# Side-chain changes in a nanobody designed against KhpA

The target was the RNA-binding protein KhpA from the Terrabacteria group.

Target sequence: MSSIAAESKSISGLLEYLIKSLVDDPESVTITEVERPDITVYEVRVAPGDLGRIIGKQGRVVNALRTVARAAARGERRVQVEVISDAS

Starting nanobody, numbered sequentially along the chain: DVQLVESGGGLVQAGGSLRLSCAASGFTFSNYWMYWGRQAPGKGREWVSGIGSDGDVTAYASSVKGRFTISRDNAKNTLYLQMNNLKPEDTALYYCARQYDDDADYGDHDGFHWGQGTQVTVSS

Modelled complex:
Amino acid sequence: MSSIAAESKSISGLLEYLIKSLVDDPESVTITEVERPDITVYEVRVAPGDLGRIIGKQGRVVNALRTVARAAARGERRVQVEVISDAS
Amino acid sequence: DVQLVESGGGLVQAGGSLRLSCAASGFTFSNYWMYWGRQAPGKGREWVSGIGSDGDVTAYASSVKGRFTISRDNAKNTLYLQMNNLKPEDTALYYCARQYDDDADYGDHDGFHWGQGTQVTVSS
Repeated sequence: MSSIAAESKSISGLLEYLIKSLVDDPESVTITEVERPDITVYEVRVAPGDLGRIIGKQGRVVNALRTVARAAARGERRVQVEVISDAS
Repeated sequence: DVQLVESGGGLVQAGGSLRLSCAASGFTFSNYWMYWGRQAPGKGREWVSGIGSDGDVTAYASSVKGRFTISRDNAKNTLYLQMNNLKPEDTALYYCARQYDDDADYGDHDGFHWGQGTQVTVSS
């Protein structure tokens, strides 16, 4: 029923959907999934003006995004979120 | 009073390395996202990197990704920036920063406490 490839695209797709709803420039949003031996890194690219929206007060927003990604991965591996913004 | 005191800057040749430190006081350091920003001569301030309270979430400007590593030691109330493969365009005054408590909307650079900065000069 489920597949590993579909699950991976679903997590990245879910993050992309959520992040695009949070930013001023959704066209600049990309999510790159980087697999490492014991950790999956979600590299989130946003426009420079959107960094604050993605991080949120006290990191609240990005921590919630990480929690969603961890839940979708069903705790099978460690999850890291790395935000990359273009230079302003 | 919130205080952020940067150190570790200096003059270095292109390709070299420096490690910046930021000593934090006046708040519970381990509860806050922390940031590095920089301002080159004649330019506006730009953010460089950020790190979550437990270190599991990081952020980097694309111009420094792969060369700079942000880290923190919550037991010492200290934020770090390891800068490798430095380039002349990295020359700037580097600042440590923390968000204001009472800012309901994070917005922009005006929502941060900034330190006084430490100068990094990269010669070619």

All structures and changes in binding described here were computed, not measured.

## Step 1: V57I

The CDR2 change V57I was predicted to be tolerated, with no clear gain, and the starting design remained the baseline. Valine had rested against target V62, R66 and V81. The longer isoleucine reached N63 in place of V81, while binder T58 lost its backbone hydrogen bond to V81, so gains and losses may have cancelled.

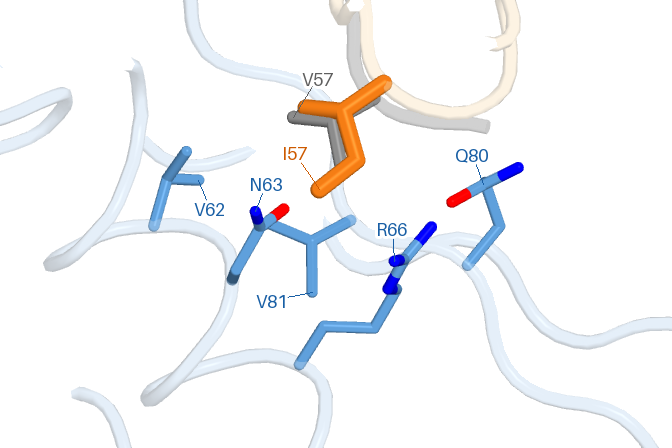
V57I beside target V62, N63, R66 and V81, with the old side chain gray, the new one orange and target residues blue. Dashes in these pictures mark polar contacts in a single prediction; a bond that most other predictions lack is treated as absent in the text.

## Step 2: S53W

S53W, in CDR2, was predicted to be severely damaging and was discarded. Serine had made no lasting target contact, and the variant could not be placed reliably on KhpA. There may have been too little room for tryptophan.

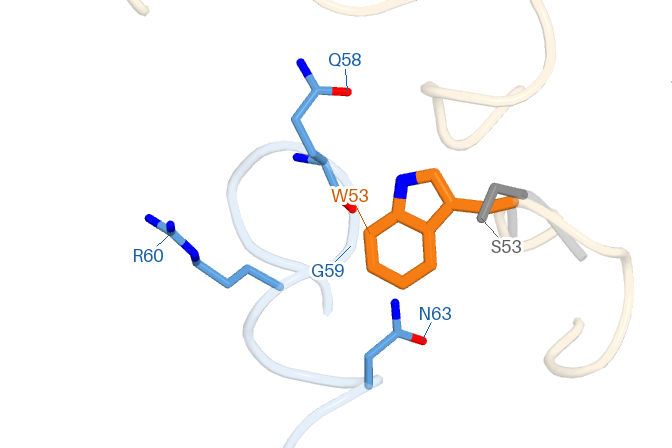
S53W overlaid on the earlier pose, near target Q58, G59, R60 and N63.

## Step 3: Q99A and Y106F

Together, the CDR3 changes Q99A and Y106F were predicted to improve binding, and both entered the baseline. Q99 had hydrogen-bonded to the backbone of target Q58, a residue that alanine only grazed. F106 kept tyrosine's contacts with target L51 and G52 and added I55, while binder V57 lost touch with target V81. A ring without a hydroxyl may suit this nonpolar helical patch, but neither change was tested alone.

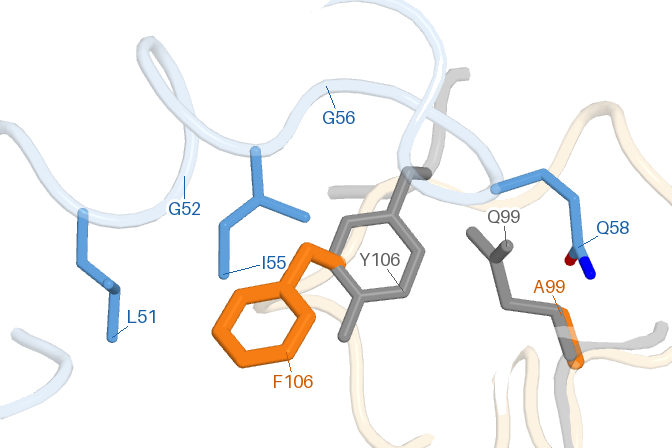
Q99A and Y106F near target L51, G52, I55 and Q58, with the old binder overlaid on the new pose.

## Step 4: W33D

The CDR1 change W33D was expected to reduce affinity sharply and was rejected. Tryptophan had lain across target I55, Q58, G59 and V62; with aspartate, the binding arrangement became uncertain. A short, charged group was probably a poor substitute for a broad ring on this uncharged surface.

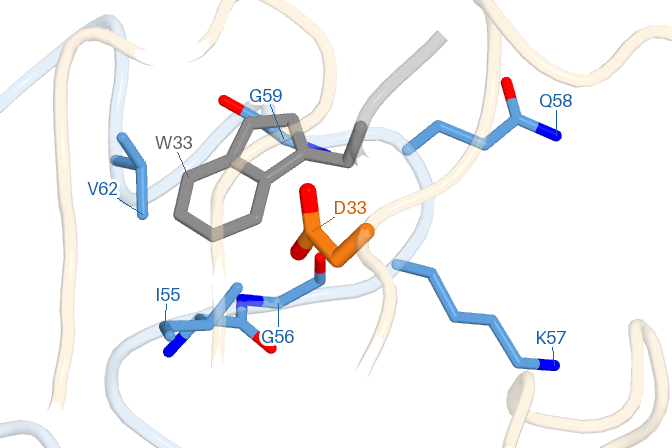
W33D with target I55, Q58, G59 and V62.

## Step 5: W33A

W33A was predicted to impair binding greatly, so tryptophan stayed. No dependable model of the complex emerged. Because alanine adds no charge, the result suggested that losing the ring's coverage of target I55, Q58, G59 and V62 was harmful in itself.

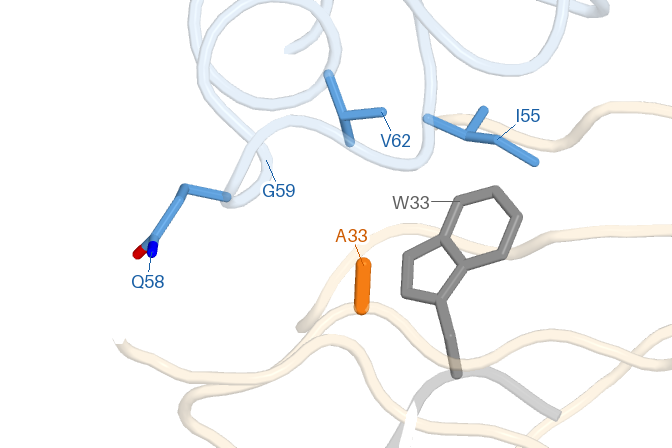
W33A facing target I55, Q58, G59 and V62.

## Step 6: T58L and D102W

T58L in CDR2 and D102W in CDR3 were jointly predicted to be highly damaging, and neither was kept. T58 had formed backbone hydrogen bonds with target strand residues V81 and V83 and also hydrogen-bonded to E82. D102 had touched target Q58 and formed a salt bridge with R60. The variant had no reliable placement. Lost polar interactions or added bulk at either site could have been responsible.

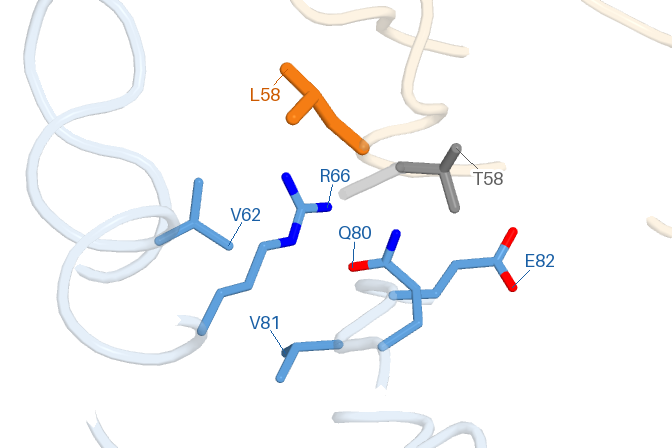
T58L near target Q80, V81 and E82.

## Step 7: V57I

On the baseline carrying A99 and F106, V57I was predicted to be advantageous and was adopted. Isoleucine retained target V62 and R66 and added N63, while binder Y32 gained contact with target Q58. Binder D54 lost its salt bridge to target R66, D56 its packing against R66, and T58 its backbone bond to target V81.

Unlike in step 1, valine had no V81 contact left to give up. That may explain the different outcome, and it suggests that a neutral change can be worth revisiting after others.

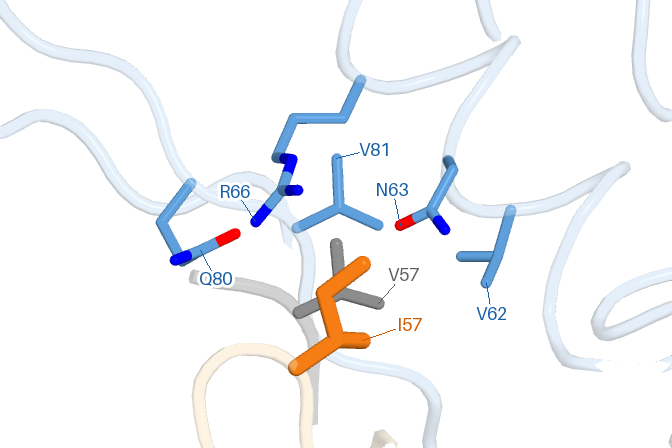
V57I among target V62, N63, R66 and V81.

## Step 8: W33M

W33M was expected to cause a large loss of affinity and was dropped. The variant could not be positioned with confidence. Methionine is sizeable and nonpolar, so hydrophobicity alone seemed insufficient: the target surface from I55 to V62 probably favored tryptophan's flat, rigid ring.

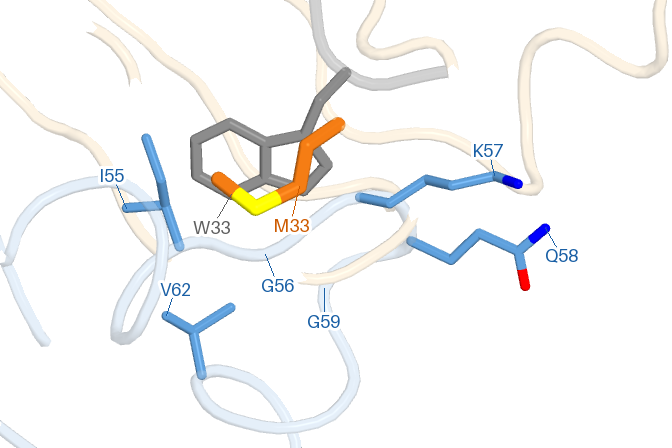
W33M alongside target I55, Q58, G59 and V62.

## Step 9: Y100K and A104T

The CDR3 pair Y100K and A104T was expected to enhance affinity and was carried forward. Neither residue at binder position 100 engaged the target consistently. At 104, alanine had only brushed target G52, whereas threonine sat against it and hydrogen-bonded to its backbone, which glycine leaves accessible. This offered a plausible explanation, although a contribution from Y100K could not be excluded.

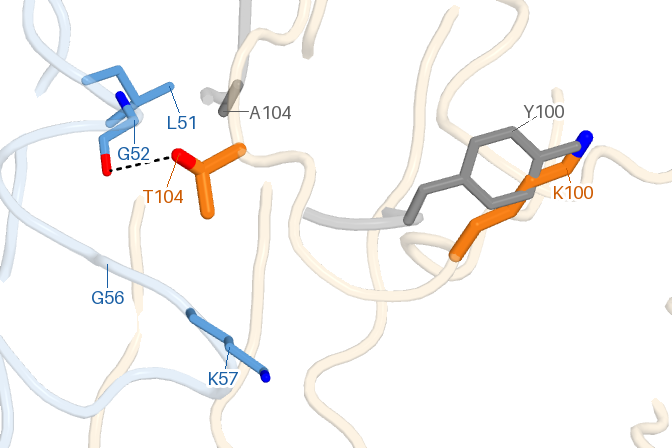
A104T and Y100K with target L51, G52, G56 and K57.

## Step 10: I57T

I57T was predicted to impair binding, and isoleucine was retained. Threonine still touched target V62, but lost N63 and exchanged packing against R66 for a hydrogen bond. The salt bridge with R66 also shifted from binder D56 to D54. The new polar interactions apparently did not repay the loss of nonpolar surface.

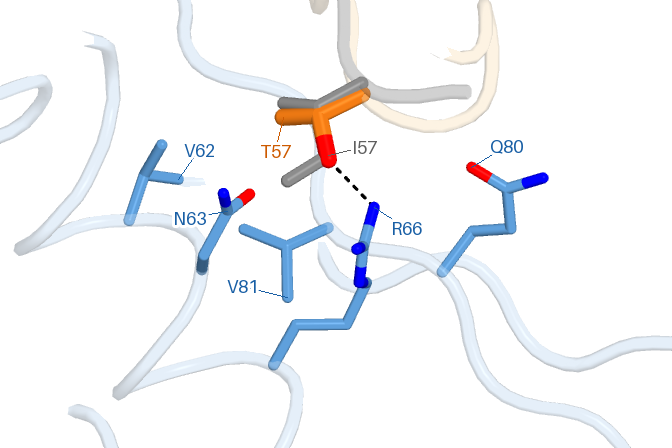
I57T next to target V62, N63 and R66.

## Step 11: T104L

T104L was predicted to improve binding and joined the baseline. Leucine gave up the hydrogen bond to target G52 but spread across G52, I55 and G56, and framework residue S62 of the binder gained contact with target D86. Broader nonpolar coverage where the target helix met a loop seemed more valuable than the hydrogen bond.

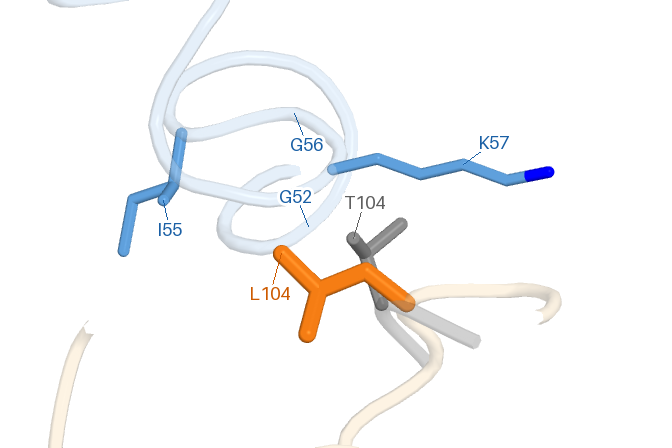
T104L against target G52, I55 and G56.

## Step 12: D105E

The CDR3 change D105E was predicted to be damaging and was set aside. Neither acidic side chain made stable target contact, although binder S62 lost its packing against target D86. The extra methylene may have altered the loop, but direct contacts did not explain the result.

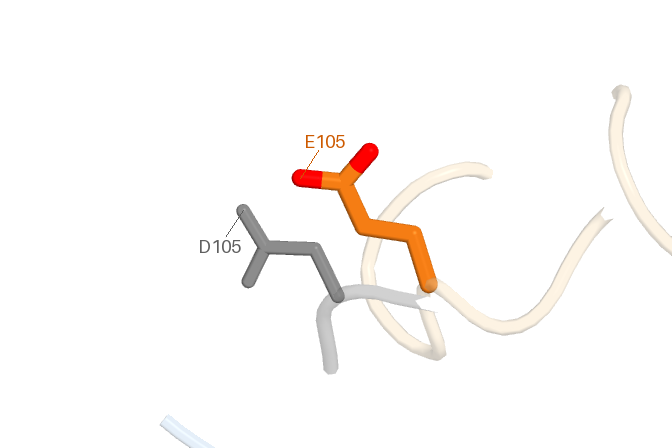
D105E, with no target residue close enough to be drawn.

## Step 13: Y35D

Y35D, in CDR1, was expected to reduce affinity and was not kept. Tyrosine had only skimmed target I55, and aspartate made no persistent contact. So small a difference explained little, though the ring may have supported neighboring binder residues, or a charge may have been unwelcome near I55.

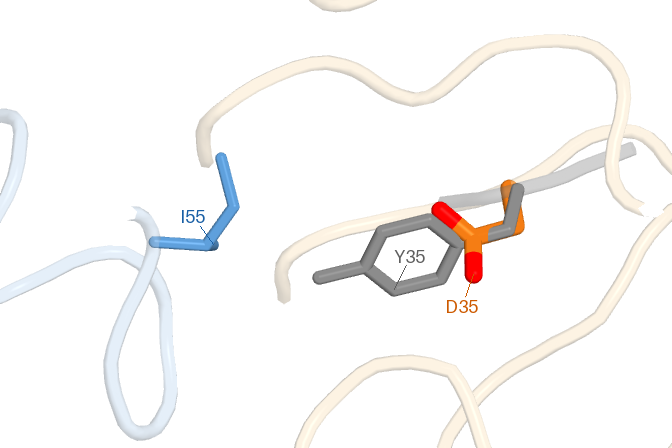
Y35D near target I55.

## Step 14: S53W

Repeated on the current baseline, S53W was predicted to impair binding severely and was rejected. Unlike serine, tryptophan reached target N63. Binder D54 gained a salt bridge to target R66, and binder D56 packed against R66 and paired with R78, but binder L104 lost target G52. The bulky ring may have disturbed the overall fit despite the added contacts.

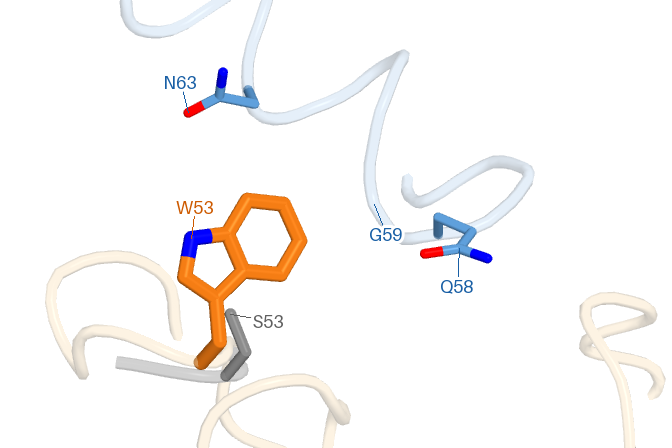
S53W beside target Q58, G59 and N63.

## Step 15: L104A

The reversion L104A was predicted to be damaging, so leucine remained. Alanine maintained none of leucine's contacts with target G52, I55 and G56, supporting the inference that this position needed enough length to reach the patch.

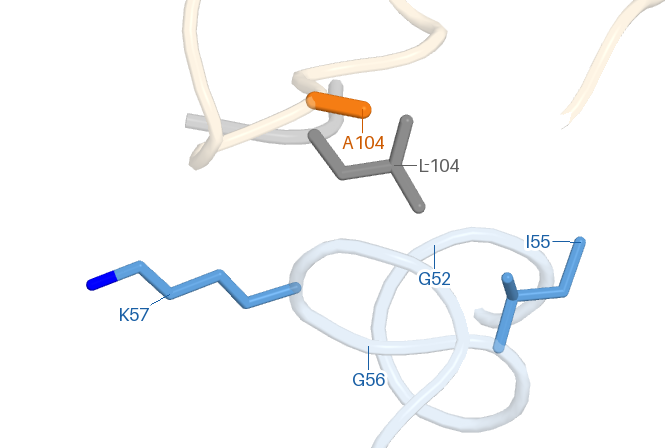
L104A opposite target G52, I55 and G56.

## Step 16: S53W and D105E

Combining S53W with D105E was expected to reduce affinity greatly, leaving the baseline unchanged. W53 again met target N63, while position 105 stayed unengaged. Binder W47, S62 and K65 gained interactions with target A87, D86 and E82, respectively. However, hydrogen bonds from binder D56 to target Q80 and binder S62 to target S85 disappeared, as did S62's packing against D86. Each change had been unfavorable alone, and those steps pointed to S53W as the larger burden.

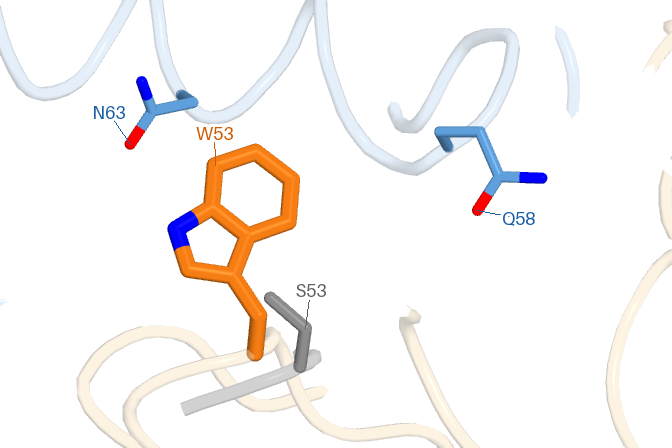
S53W with target Q58 and N63.

## Step 17: D102I

D102I was predicted to impair binding and was discarded. In this baseline, aspartate only grazed target K57, as did isoleucine, but binder F106 lost contact with target G52. Aspartate may have helped shape CDR3 or complemented the nearby positive charge; the contacts left the cause uncertain.

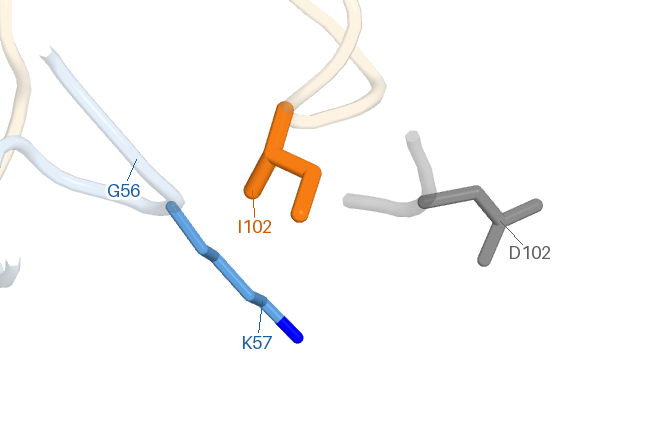
D102I near target G56 and K57, with the old binder overlaid on the new pose.

## Step 18: H109L

The CDR3 change H109L was predicted to be tolerated but brought no clear benefit and was not adopted. Neither side chain held a lasting contact with the target, consistent with a neutral outcome.

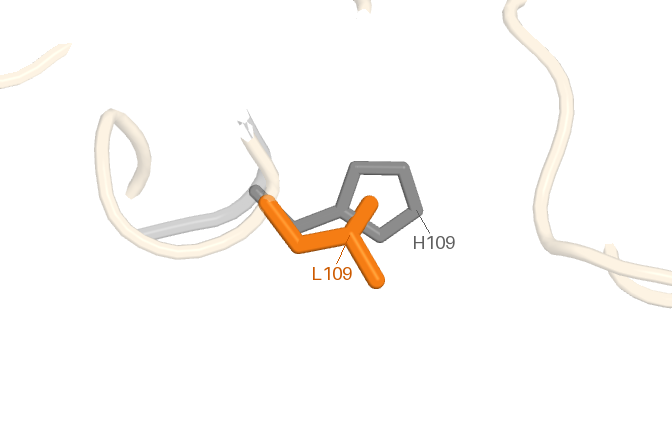
H109L, with no target residue near enough to be shown.

## The design with V57I, Q99A, Y100K, A104L and Y106F

The best design was the baseline established in step 11. It was predicted to bind far better than the starting nanobody, and its interface was modelled with confidence.

Final sequence: DVQLVESGGGLVQAGGSLRLSCAASGFTFSNYWMYWGRQAPGKGREWVSGIGSDGDITAYASSVKGRFTISRDNAKNTLYLQMNNLKPEDTALYYCARAKDDDLDFGDHDGFHWGQGTQVTVSS

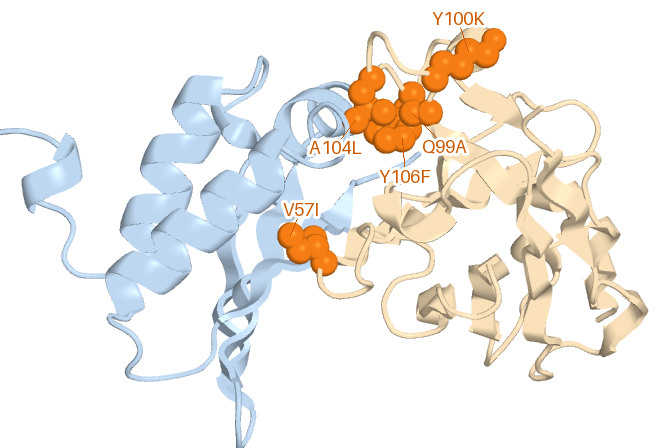
The final complex, with the target pale blue, the binder pale orange and side chains that differ from the start as orange spheres.

The predictions favored a binder that covered the target surface from L51 to R66 with well-fitted nonpolar side chains. These were tryptophan at 33 across target I55, Q58, G59 and V62, isoleucine at 57 against V62, N63 and R66, and leucine at 104 over G52, I55 and G56. Phenylalanine at 106 covered target L51, G52 and I55, although its benefit was seen only together with Q99A.

Polar contacts completed the modelled interface. Binder T58, Y60 and S62 made backbone hydrogen bonds along the target strand at V83 and S85, binder D56 paired with target R66, and binder K65 with target E43 and E82. These appeared worth preserving, though none was changed in isolation.

The predictions argued against replacing W33, placing tryptophan at 53, shortening 57 or 104, or putting aspartate at 35. They also favored keeping the aspartates at 102 and 105, even though these made little or no contact in the final design.